# Designing a minibinder against formamidopyrimidine-DNA glycosylase

The target is formamidopyrimidine-DNA glycosylase from Alphaproteobacteria.

Target sequence: MPELPEVETICNSLKSNVRGSIIKDVGVKTKKLRYKIQTRYIKEILNNRIQSIIRRGKYILFFLSGNFVLLFHMGMSGSFSISDLCSQRKKHDHILFTLENLKRKKKVLAFNDPRKFGCFIIVRKEKISCHRLLHHLGLEPLDDQFNGEALFNILKDTHSLVKSTLMNQNKIVGIGNIYACEALFDAGISPQRDAANISIHEAKKLTASIKKILTKAIKSGGSSLVNYKNVDGKMGYFQSKFSVYKREGEDCKICSKKDTKNSKIIRLKILGRSTYFCPTCQL

Starting binder: MRYVRRLYRRVSPEGQEVIRQLLEWRRDIAAGAGDVDDEEEVEEMAGYVNQEILNLVMPYAPELEDAEGQRRFVRELEARFWRVRRRARQ

Predicted structure:
């Protein structure tokens, strides 16, 4: 399932491939995804230029030259692809944008989503900042304002486990199950720790680990566990660098280097989510 | 699902509609709809959706500010999901 690194990778590829293009046509192949498709607004976005593309949490926003923003969420299985006009359409291509670039060449941007859990919403620009899907989102973990003190303040007022707090999109955006497990391992912090018991020193370490792990994953093009693909069809490879995620029963990479007693990665459930950690390295 | 329903009714009408769609989608997964045969993938999908529901309700429910309330909420969602799943696989 896409987390911040996968969405950021998609967003960067979209910036490189479709920014500045004019929307010449919009083909809608389904009545709904997570939400009903707003077919009445389709004519309003025609002949708009895609001015900018940004990520907010797990959302991608296309700011158009007119009065609208396109809001996408990848859900579990959403992906974008770019192809020539004559290319055969794929099963589950639900939204098709015919785009004309600055050189007047036309291509198709397709939003594909087999599970239909993603969203495509057309939002008026003046309403984007207060939109119900966006206004409650927490801090961006890659922003400089997300520092050890900010994380400490989030954690000290929370009566839940640290892992659950990291995954709470109202507090910190874009961290899901994969990157919560990997960041906690890198910081040496048990996922079972009470958030309020994390010290300022530990919060500073965890902040650095979050930024390091997310940045490394973005550089790798994200993780490809099932059907995740970048816009150009390339797959991410951060899964080859997992320290704990889905490595239950395997040797801890840190403990094996230190020749310490055989510590194996443990899998247990926290709030119904599979949680992977080294019980020796993470305290 | 009495605890879940009591709490989610505090959410805005728009938020309740999102939660209702998530519950419908979750029920379809449990019943074996879709293309997924891998039980580990089914578990991950259910966990993801249950977490999304929890996150949508949490701002409206002081009971969900601590681990005990969160565990109770998720346990109730899971019990319903796995009951439907087990029956569908018979």
């Amino acid at each position: 399932m896409p987390e911040l690194p996968e969405v950021e990778t998609i967003c960067n590829s979209l910036k490189s491939n479709v920014r500045g293009s004019i929307i010449k046509d919009v083909g809608v192949k389904t009545k709904k995804l997570r939400y009903k498709i707003q077919t009445r607004y389709i004519k309003e976005i025609l002949n708009n230029r895609i001015q900018s593309i940004i990520r907010r949490g797990k959302y991608i926003l296309f700011f158009l030259s007119g009065n609208f923003v396109l809001l996408f969420h990848m859900g579990m299985s959403g992906s974008f692809s770019i192809s020539d006009l004559c290319s055969q359409r794929k099963k589950h291509d639900h939204i098709l944008f015919t785009l004309e670039n600055l050189k007047r060449k036309k291509k198709v941007l397709a939003f594909n989503d087999p599970r239909k859990f993603g969203c495509f919403i057309i939002v008026r620009k003046e309403k984007i900042s207060c939109h119900r899907l966006l206004h409650h989102l927490g801090l961006e973990p890659l922003d400089d304002q997300f520092n050890g003190e900010a994380l400490f303040n989030i954690l000290k007022d929370t009566h839940s486990l640290v892992k659950s707090t990291l995954m709470n999109q109202n507090k910190i955006v874009g961290i899901g199950n994969i990157y919560a497990c990997e960041a906690l391992f890198d910081a040496g912090i048990s996922p079972q720790r009470d958030a309020a018991n994390i010290s300022i020193h530990e919060a500073k370490k965890l902040t650095a680990s979050i930024k390091k792990i997310l940045t490394k994953a973005i550089k790798s093009g994200g993780s490809s566990l099932v059907n995740y693909k970048n816009v150009d069809g390339k797959m991410g490879y951060f899964q080859s660098k997992f320290s704990v995620y889905k490595r239950e029963g395997e040797d801890c990479k840190i403990c094996s280097k230190k020749d310490t007693k055989n510590s194996k990665i443990i899998r247990l459930k926290i709030l119904g989510r599979s949680t992977y950690f080294c019980p020796t390295c993470q305290l | 699902m009495r605890y879940v329903r009591r709490l989610y009714r505090r959410v805005s009408p728009e938020g309740q509609e999102v939660i209702r769609q998530l519950l419908e989608w979750r029920r379809d997964i449990a019943a074996g709809a879709g293309d997924v045969d891998d039980e580990e993938e089914v578990e991950e999908m259910a966990g993801y959706v249950n977490q999304e529901i929890l996150n949508l309700v949490m701002p409206y429910a002081p009971e969900l500010e601590d681990a005990e309330g969160q565990r109770r909420f998720v346990r109730e969602l899971e019990a319903r999901f796995w009951r439907v799943r087990r029956r569908a696989r018979q």

All structures and binding effects described here are computed predictions, not measurements.

## Step 1

The binder's Tyr48, in helix 3, rests on the target's Met1, Met76 and Phe117, while Gln70 and Val74, in helix 4, lie against its Leu271. Were the binder to carry Y48E, Q70R and V74R, how would it fare against the starting design?

It is predicted to bind far worse. Glu48 keeps both methionines and forms a salt bridge with the target's Arg273, but loses Phe117. Arg70 leaves Leu271, while Arg74 stays. Bringing charges onto hydrophobic surfaces is a plausible cause, though no substitution is isolated.

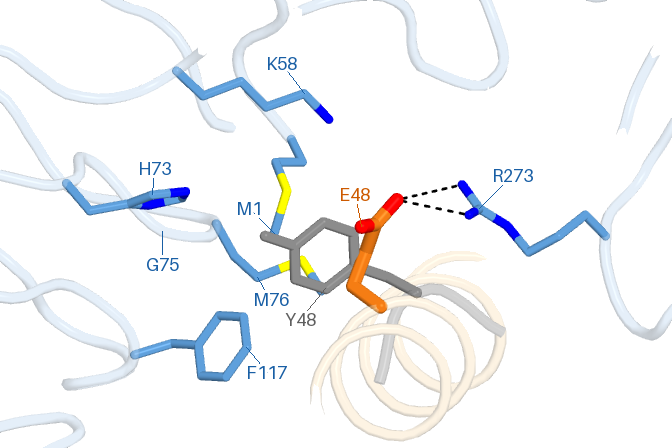
Y48E, with the old side chain gray, the new one orange and target residues, including Met76, Phe117 and Arg273, blue. In every panel, a dashed line is a polar contact in that particular model; the discussion ignores those that don't recur across predictions.

## Step 2

The binder's Glu43 forms salt bridges with the target's Arg267 and Lys269, and its loop residue Asp66 touches the target's His159. Would an E43D, D66R variant beat the working design, still the starting sequence?

Probably not; they are predicted to be even, so neither substitution is kept. The shorter Asp43 reaches only Lys269, and Arg66 still meets His159. The Arg267 bridge appears dispensable.

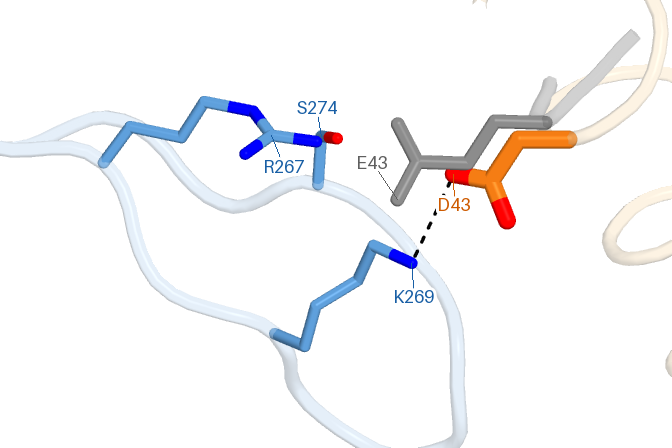
E43D beside the target's Arg267, Lys269 and Ser274.

## Step 3

Ile19 and Ala33, in the binder's helix 2, make no lasting contact with the target. Which binds more tightly, the I19V, A33L variant or the working design?

The variant does, by prediction, and both substitutions carry forward. Neither new side chain holds a contact, but the binder's Gln51 now meets the target's Met167, and its Asn55 hydrogen-bonds to the backbone of the target's Gln169. The helices may settle differently, an indirect effect.

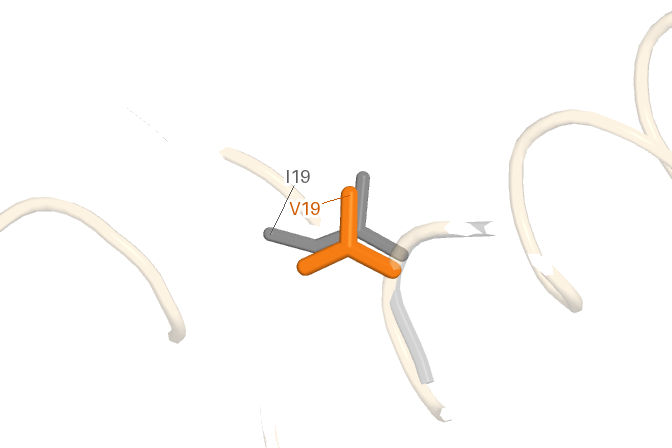
I19V, with no target residue near enough to draw.

## Step 4

The binder's Asp66 now only grazes the target's His159 and Ser160. With D66R alone, how would the binder fare?

Likely on par with the working design, which stands. Arg66 lies against His159, but this fuller contact brings no predicted gain.

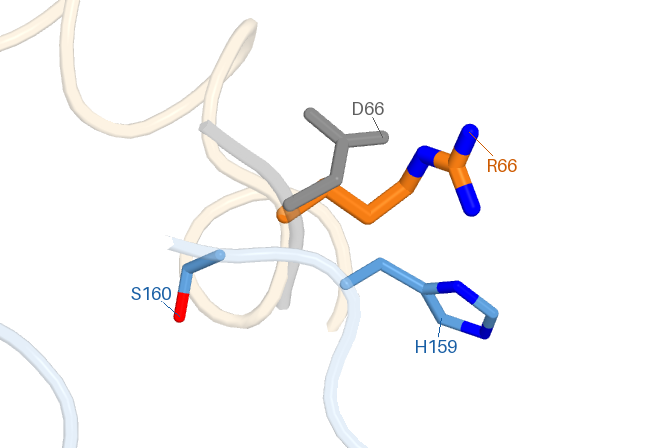
D66R beside the target's His159 and Ser160.

## Step 5

The binder's Arg10 (helix 1) and Leu56 (helix 3) have no stable target contacts, while the backbone of Gly34 (helix 2) hydrogen-bonds to the target's Arg115. Would R10Q, G34A and L56A together beat the working design?

Most likely, yes, and all three are adopted. Gln10 and Ala56 remain out of contact, and Ala34 only brushes Arg115. The binder's Val18 moves from the target's Tyr35 to Arg132 and Leu133, and its Gln21 takes up Tyr35. Alanine favors helices more than glycine does, which may help, but no single substitution can be credited.

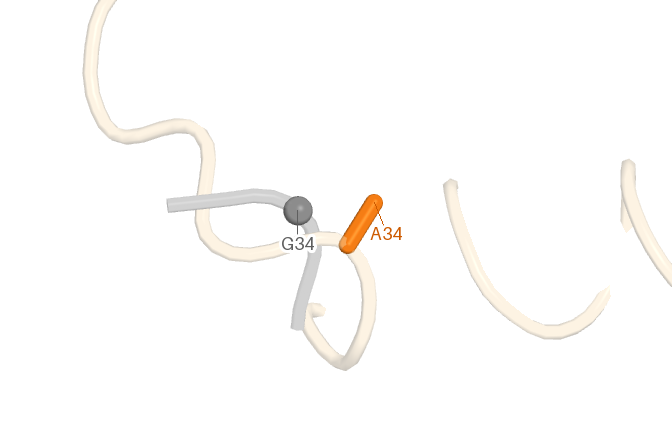
G34A, with no target residue close enough to show.

## Step 6

The binder's Glu14 lies against the target's Arg132. Glu17 skims the target's Tyr35 and Arg132, and Asp35 skims its Arg115. Which binds more tightly, the E14W, E17Y, D35R variant or the working design?

Neither; they look equivalent in the prediction, and the variant is set aside. Trp14 keeps Arg132, while Tyr17 and Arg35 hold no contacts, so the added bulk seems to find little use.

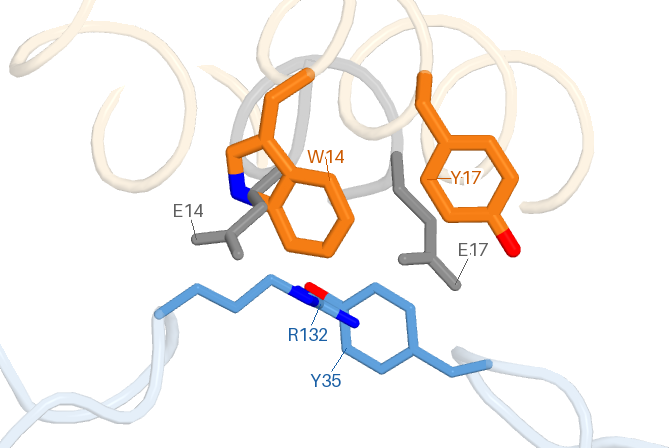
E14W and E17Y near the target's Tyr35 and Arg132.

## Step 7

The binder's Val18 touches the target's Arg132 and Leu133, Leu22 touches its Phe117, and Glu43 pairs with its Arg267 and Lys269. How would a binder carrying V18I, L22I and E43I fare?

Likely level with the working design, which is retained. Ile18 keeps Arg132, Ile22 only brushes the target's Tyr35, and Ile43 forms no salt bridge. New hydrogen bonds from the binder's Gln21 and Trp25 may offset the losses.

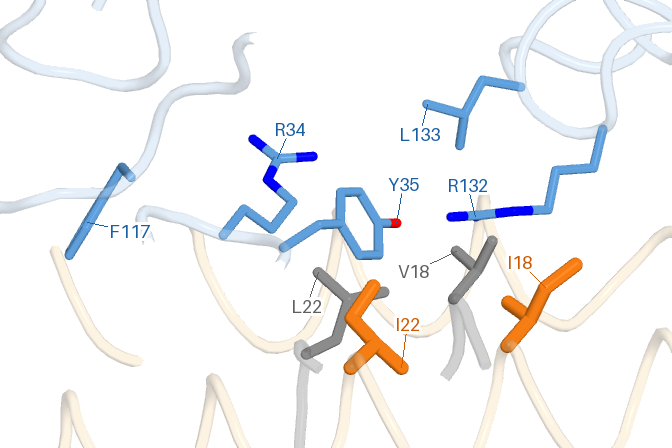
V18I and L22I near the target's Tyr35, Phe117, Arg132 and Leu133.

## Step 8

Gly47, in the binder's helix 3, makes glancing contact with the target's Gly272 and Arg273. Would G47R beat the working design?

Probably not; it is predicted to fall far short and is dropped. Arg47 presses against Arg273 and brings positive charge close to the target's Arg267 and Lys269, while the binder's Glu43 loses its bridge to Lys269. Repulsion, perhaps with crowding, is the likely reason.

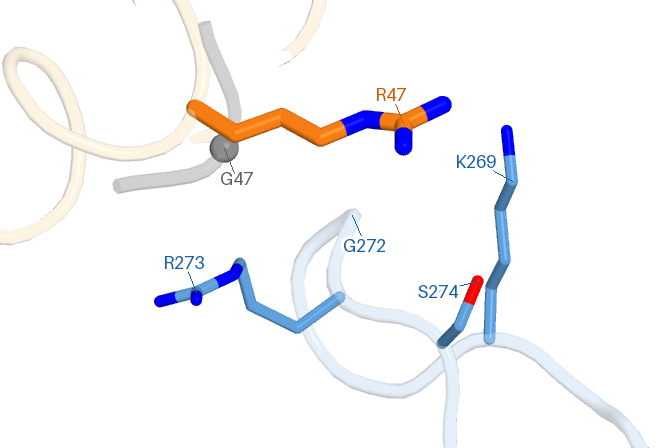
G47R beside the target's Lys269, Gly272 and Arg273.

## Step 9

Arg71, in the binder's helix 4, rests on the target's Leu271. Which binds more tightly, the R71E variant or the working design?

The prediction favors neither, so Arg71 stays. Glu71 also rests on Leu271, suggesting that this contact uses the side chain's carbon stem, whatever the charge at its tip.

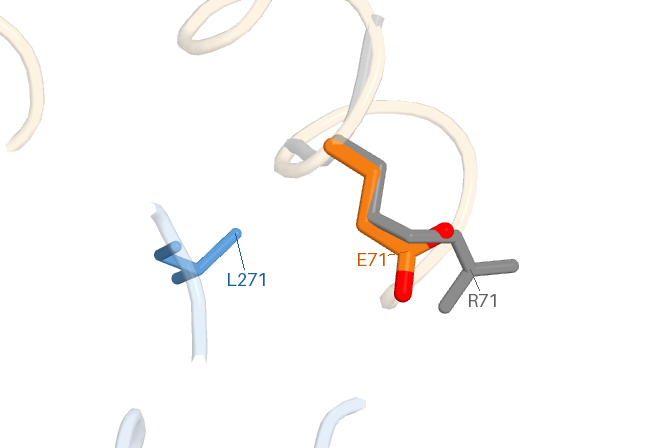
R71E beside the target's Leu271.

## Step 10

In the current working design, the binder's Asp66 sits against the target's His159. How would D66R fare in this setting?

Likely about the same, and it is not adopted. Arg66 keeps His159, and the binder's Gln70 gains a hydrogen bond to the target's Ser164. Position 66 seems indifferent to charge.

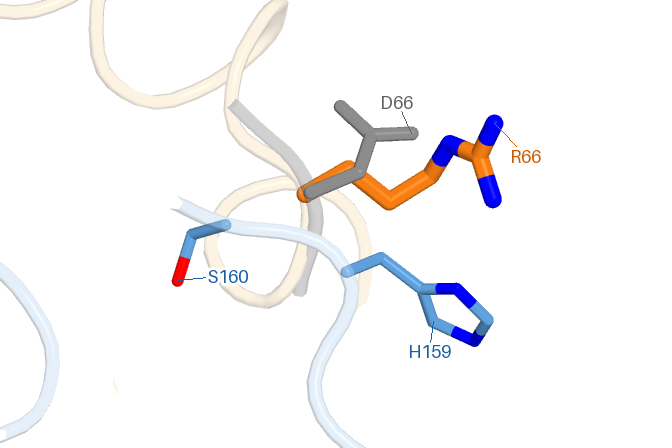
D66R near the target's His159 and Ser160.

## Step 11

The binder's Trp25 covers the target's Met76 and Phe117 and hydrogen-bonds to its Arg115 backbone. Val18 contacts the target's Arg132 and Leu133, and Glu65 grazes its His159 and Ser160. Would V18A, W25Y and E65M beat the working design?

Probably not; predicted binding is weaker, and the set is discarded. Ala18 loses both partners. Tyr25 keeps Phe117 and the hydrogen bond but loses Met76, while Met65 remains marginal. Smaller side chains at 18 and 25 plausibly bury less surface.

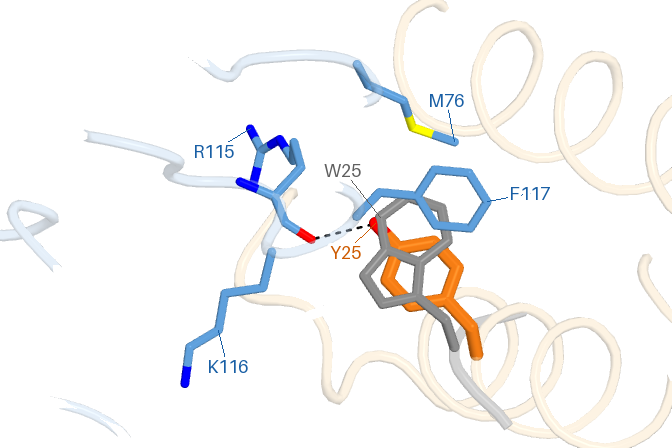
W25Y beside the target's Met76, Arg115, Lys116 and Phe117.

## Step 12

The binder's Gln21 hydrogen-bonds to the target's Lys32 and lies on its Tyr35. In helix 3, Glu44 brushes the target's Met1 and Lys246, and Pro59 rests on its His136 and Asn170. Which binds more tightly, the Q21R, E44P, P59S variant or the working design?

The working design does, by a wide predicted margin. Arg21 finds backbone hydrogen bonds but sits near the like-charged Lys32, which loses its salt bridge to the binder's Glu24. Pro44 may distort the helix, and Ser59 scarcely reaches the old partners. Any of these could contribute.

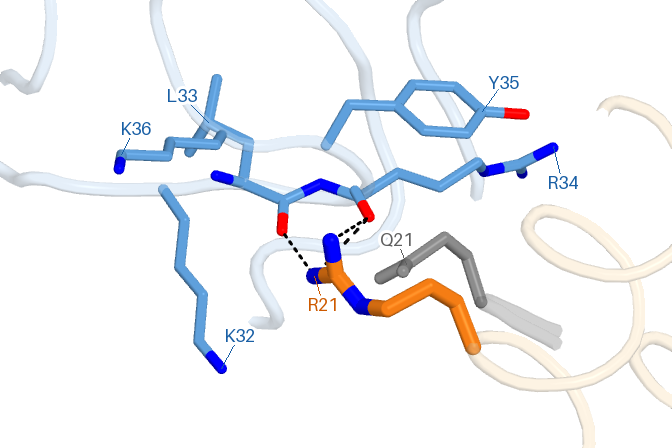
Q21R beside the target's Lys32, Leu33, Arg34 and Tyr35.

## Step 13

The binder's Glu43 bridges to the target's Arg267 and Lys269, and Glu78, in helix 4, skims its Gly272. How would a binder with E43D and E78D fare?

Likely on par with the working design, which stays. Asp43 keeps Lys269, and Asp78 remains peripheral. The binder's Glu40 picks up Arg267, perhaps compensating for the shorter side chain.

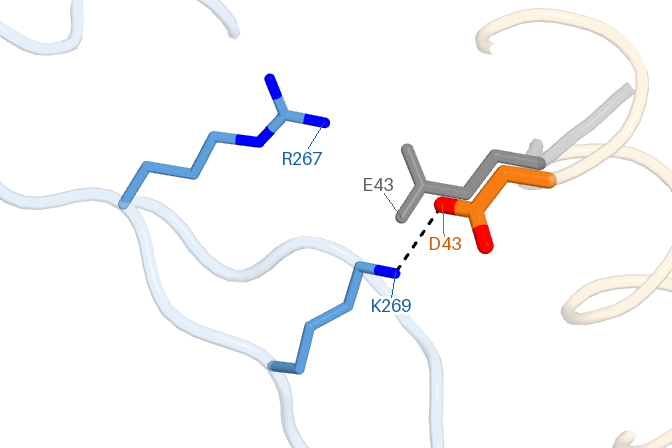
E43D beside the target's Arg267 and Lys269.

## Step 14

Arg85, in the binder's helix 4, has no persistent target contact. Would R85Y beat the working design?

Most likely, yes, and it carries forward. Tyr85 has no such contact either, but helix 2 changes partners: the binder's Gln21 hydrogen-bonds to the target's Arg132, Leu22 trades Phe117 for Tyr35, and Trp25 gains Arg34. Less positive charge near a basic target might help, but the contacts do not establish why.

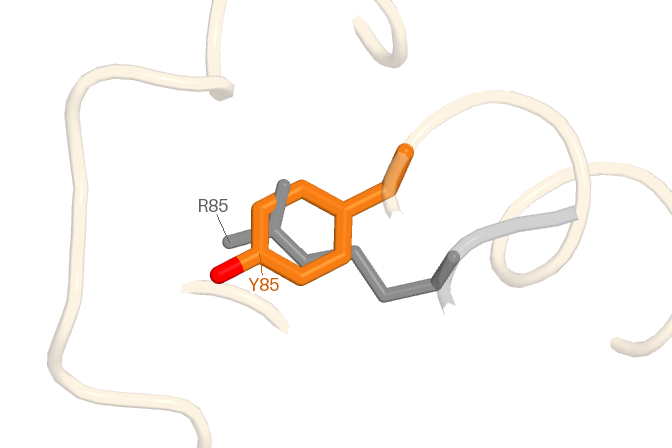
R85Y, with no target residue within drawing range.

## Step 15

The binder's Asp28 and Glu43 form salt bridges with the target's Lys32 and Lys269, respectively, and Met58 touches its Asn168. Which binds more tightly, the D28T, E43L, M58F variant or the working design?

Neither; they are predicted to be equivalent, so nothing is kept. Both bridges fade to slight contacts, while Phe58 moves onto the target's Asn170 and Lys171. The new packing may balance the lost charge pairs.

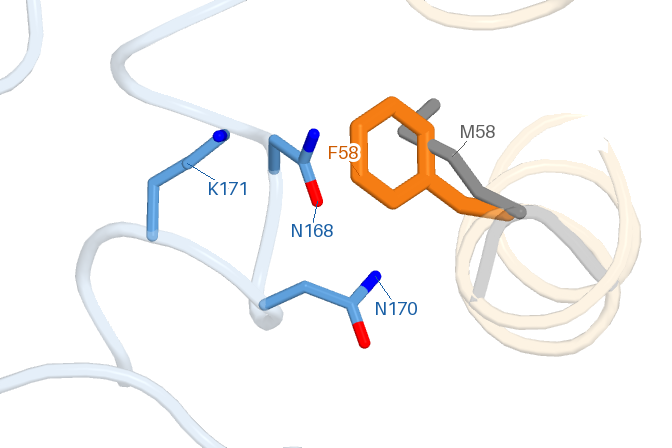
M58F beside the target's Asn168, Asn170 and Lys171.

## Step 16

The binder's Trp25 lies on the target's Arg34 and Phe117 and hydrogen-bonds to its Lys116 backbone. Leu33 now touches the target's Arg115, with which Asp35 forms a salt bridge. How would a binder carrying W25D, L33W and D35Y fare?

Likely far worse than the working design, which stands. Asp25 pairs with the target's Lys32 but gives up all the tryptophan's contacts. Trp33 reaches the target's Met76 and Arg115, and Tyr35 hydrogen-bonds to Arg115. These gains apparently cannot replace the ring at 25, though its removal is not tested alone.

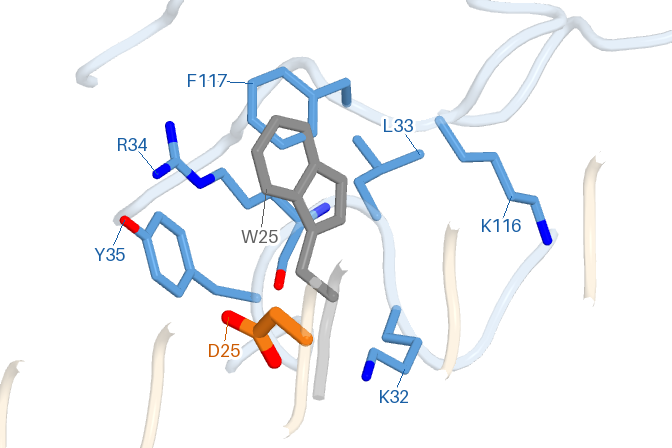
W25D near the target's Lys32, Arg34, Lys116 and Phe117.

## What this target wants

The best design comes from step 14 and carries R10Q, I19V, A33L, G34A, L56A and R85Y. It is predicted to bind far better than the start, with a confidently modelled interface.

Final binder: MRYVRRLYRQVSPEGQEVVRQLLEWRRDIAAGLADVDDEEEVEEMAGYVNQEILNAVMPYAPELEDAEGQRRFVRELEARFWRVYRRARQ

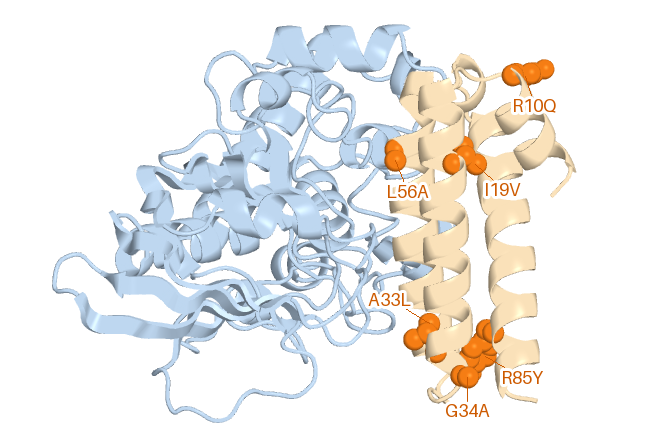
The final complex, with the target pale blue, the binder pale orange and side chains that differ from the start as orange spheres.

The predictions favor a hydrophobic center over the target's Met76 and Phe117, built from the binder's Trp25, Ile29, Met45, Tyr48 and Val49. Large aromatics at 25 and 48 look preferable, although both were only replaced alongside other substitutions.

Around that center, the modelled interface uses nonpolar binder side chains at 18, 22, 59 and 74, and neutral polar ones at 21 and 55. Binder acids at 24, 28, 35 and 52 meet the target's Lys32, Arg115 and Arg34. Positions 43, 66 and 71 tolerate varied chemistry, and substitutions away from the interface can improve predicted binding.

The clearest thing to avoid is arginine at binder position 47, where glycine suits the target's basic strands. With less certainty, the predictions also disfavor acids replacing the central aromatics, arginine at 21 and proline at 44.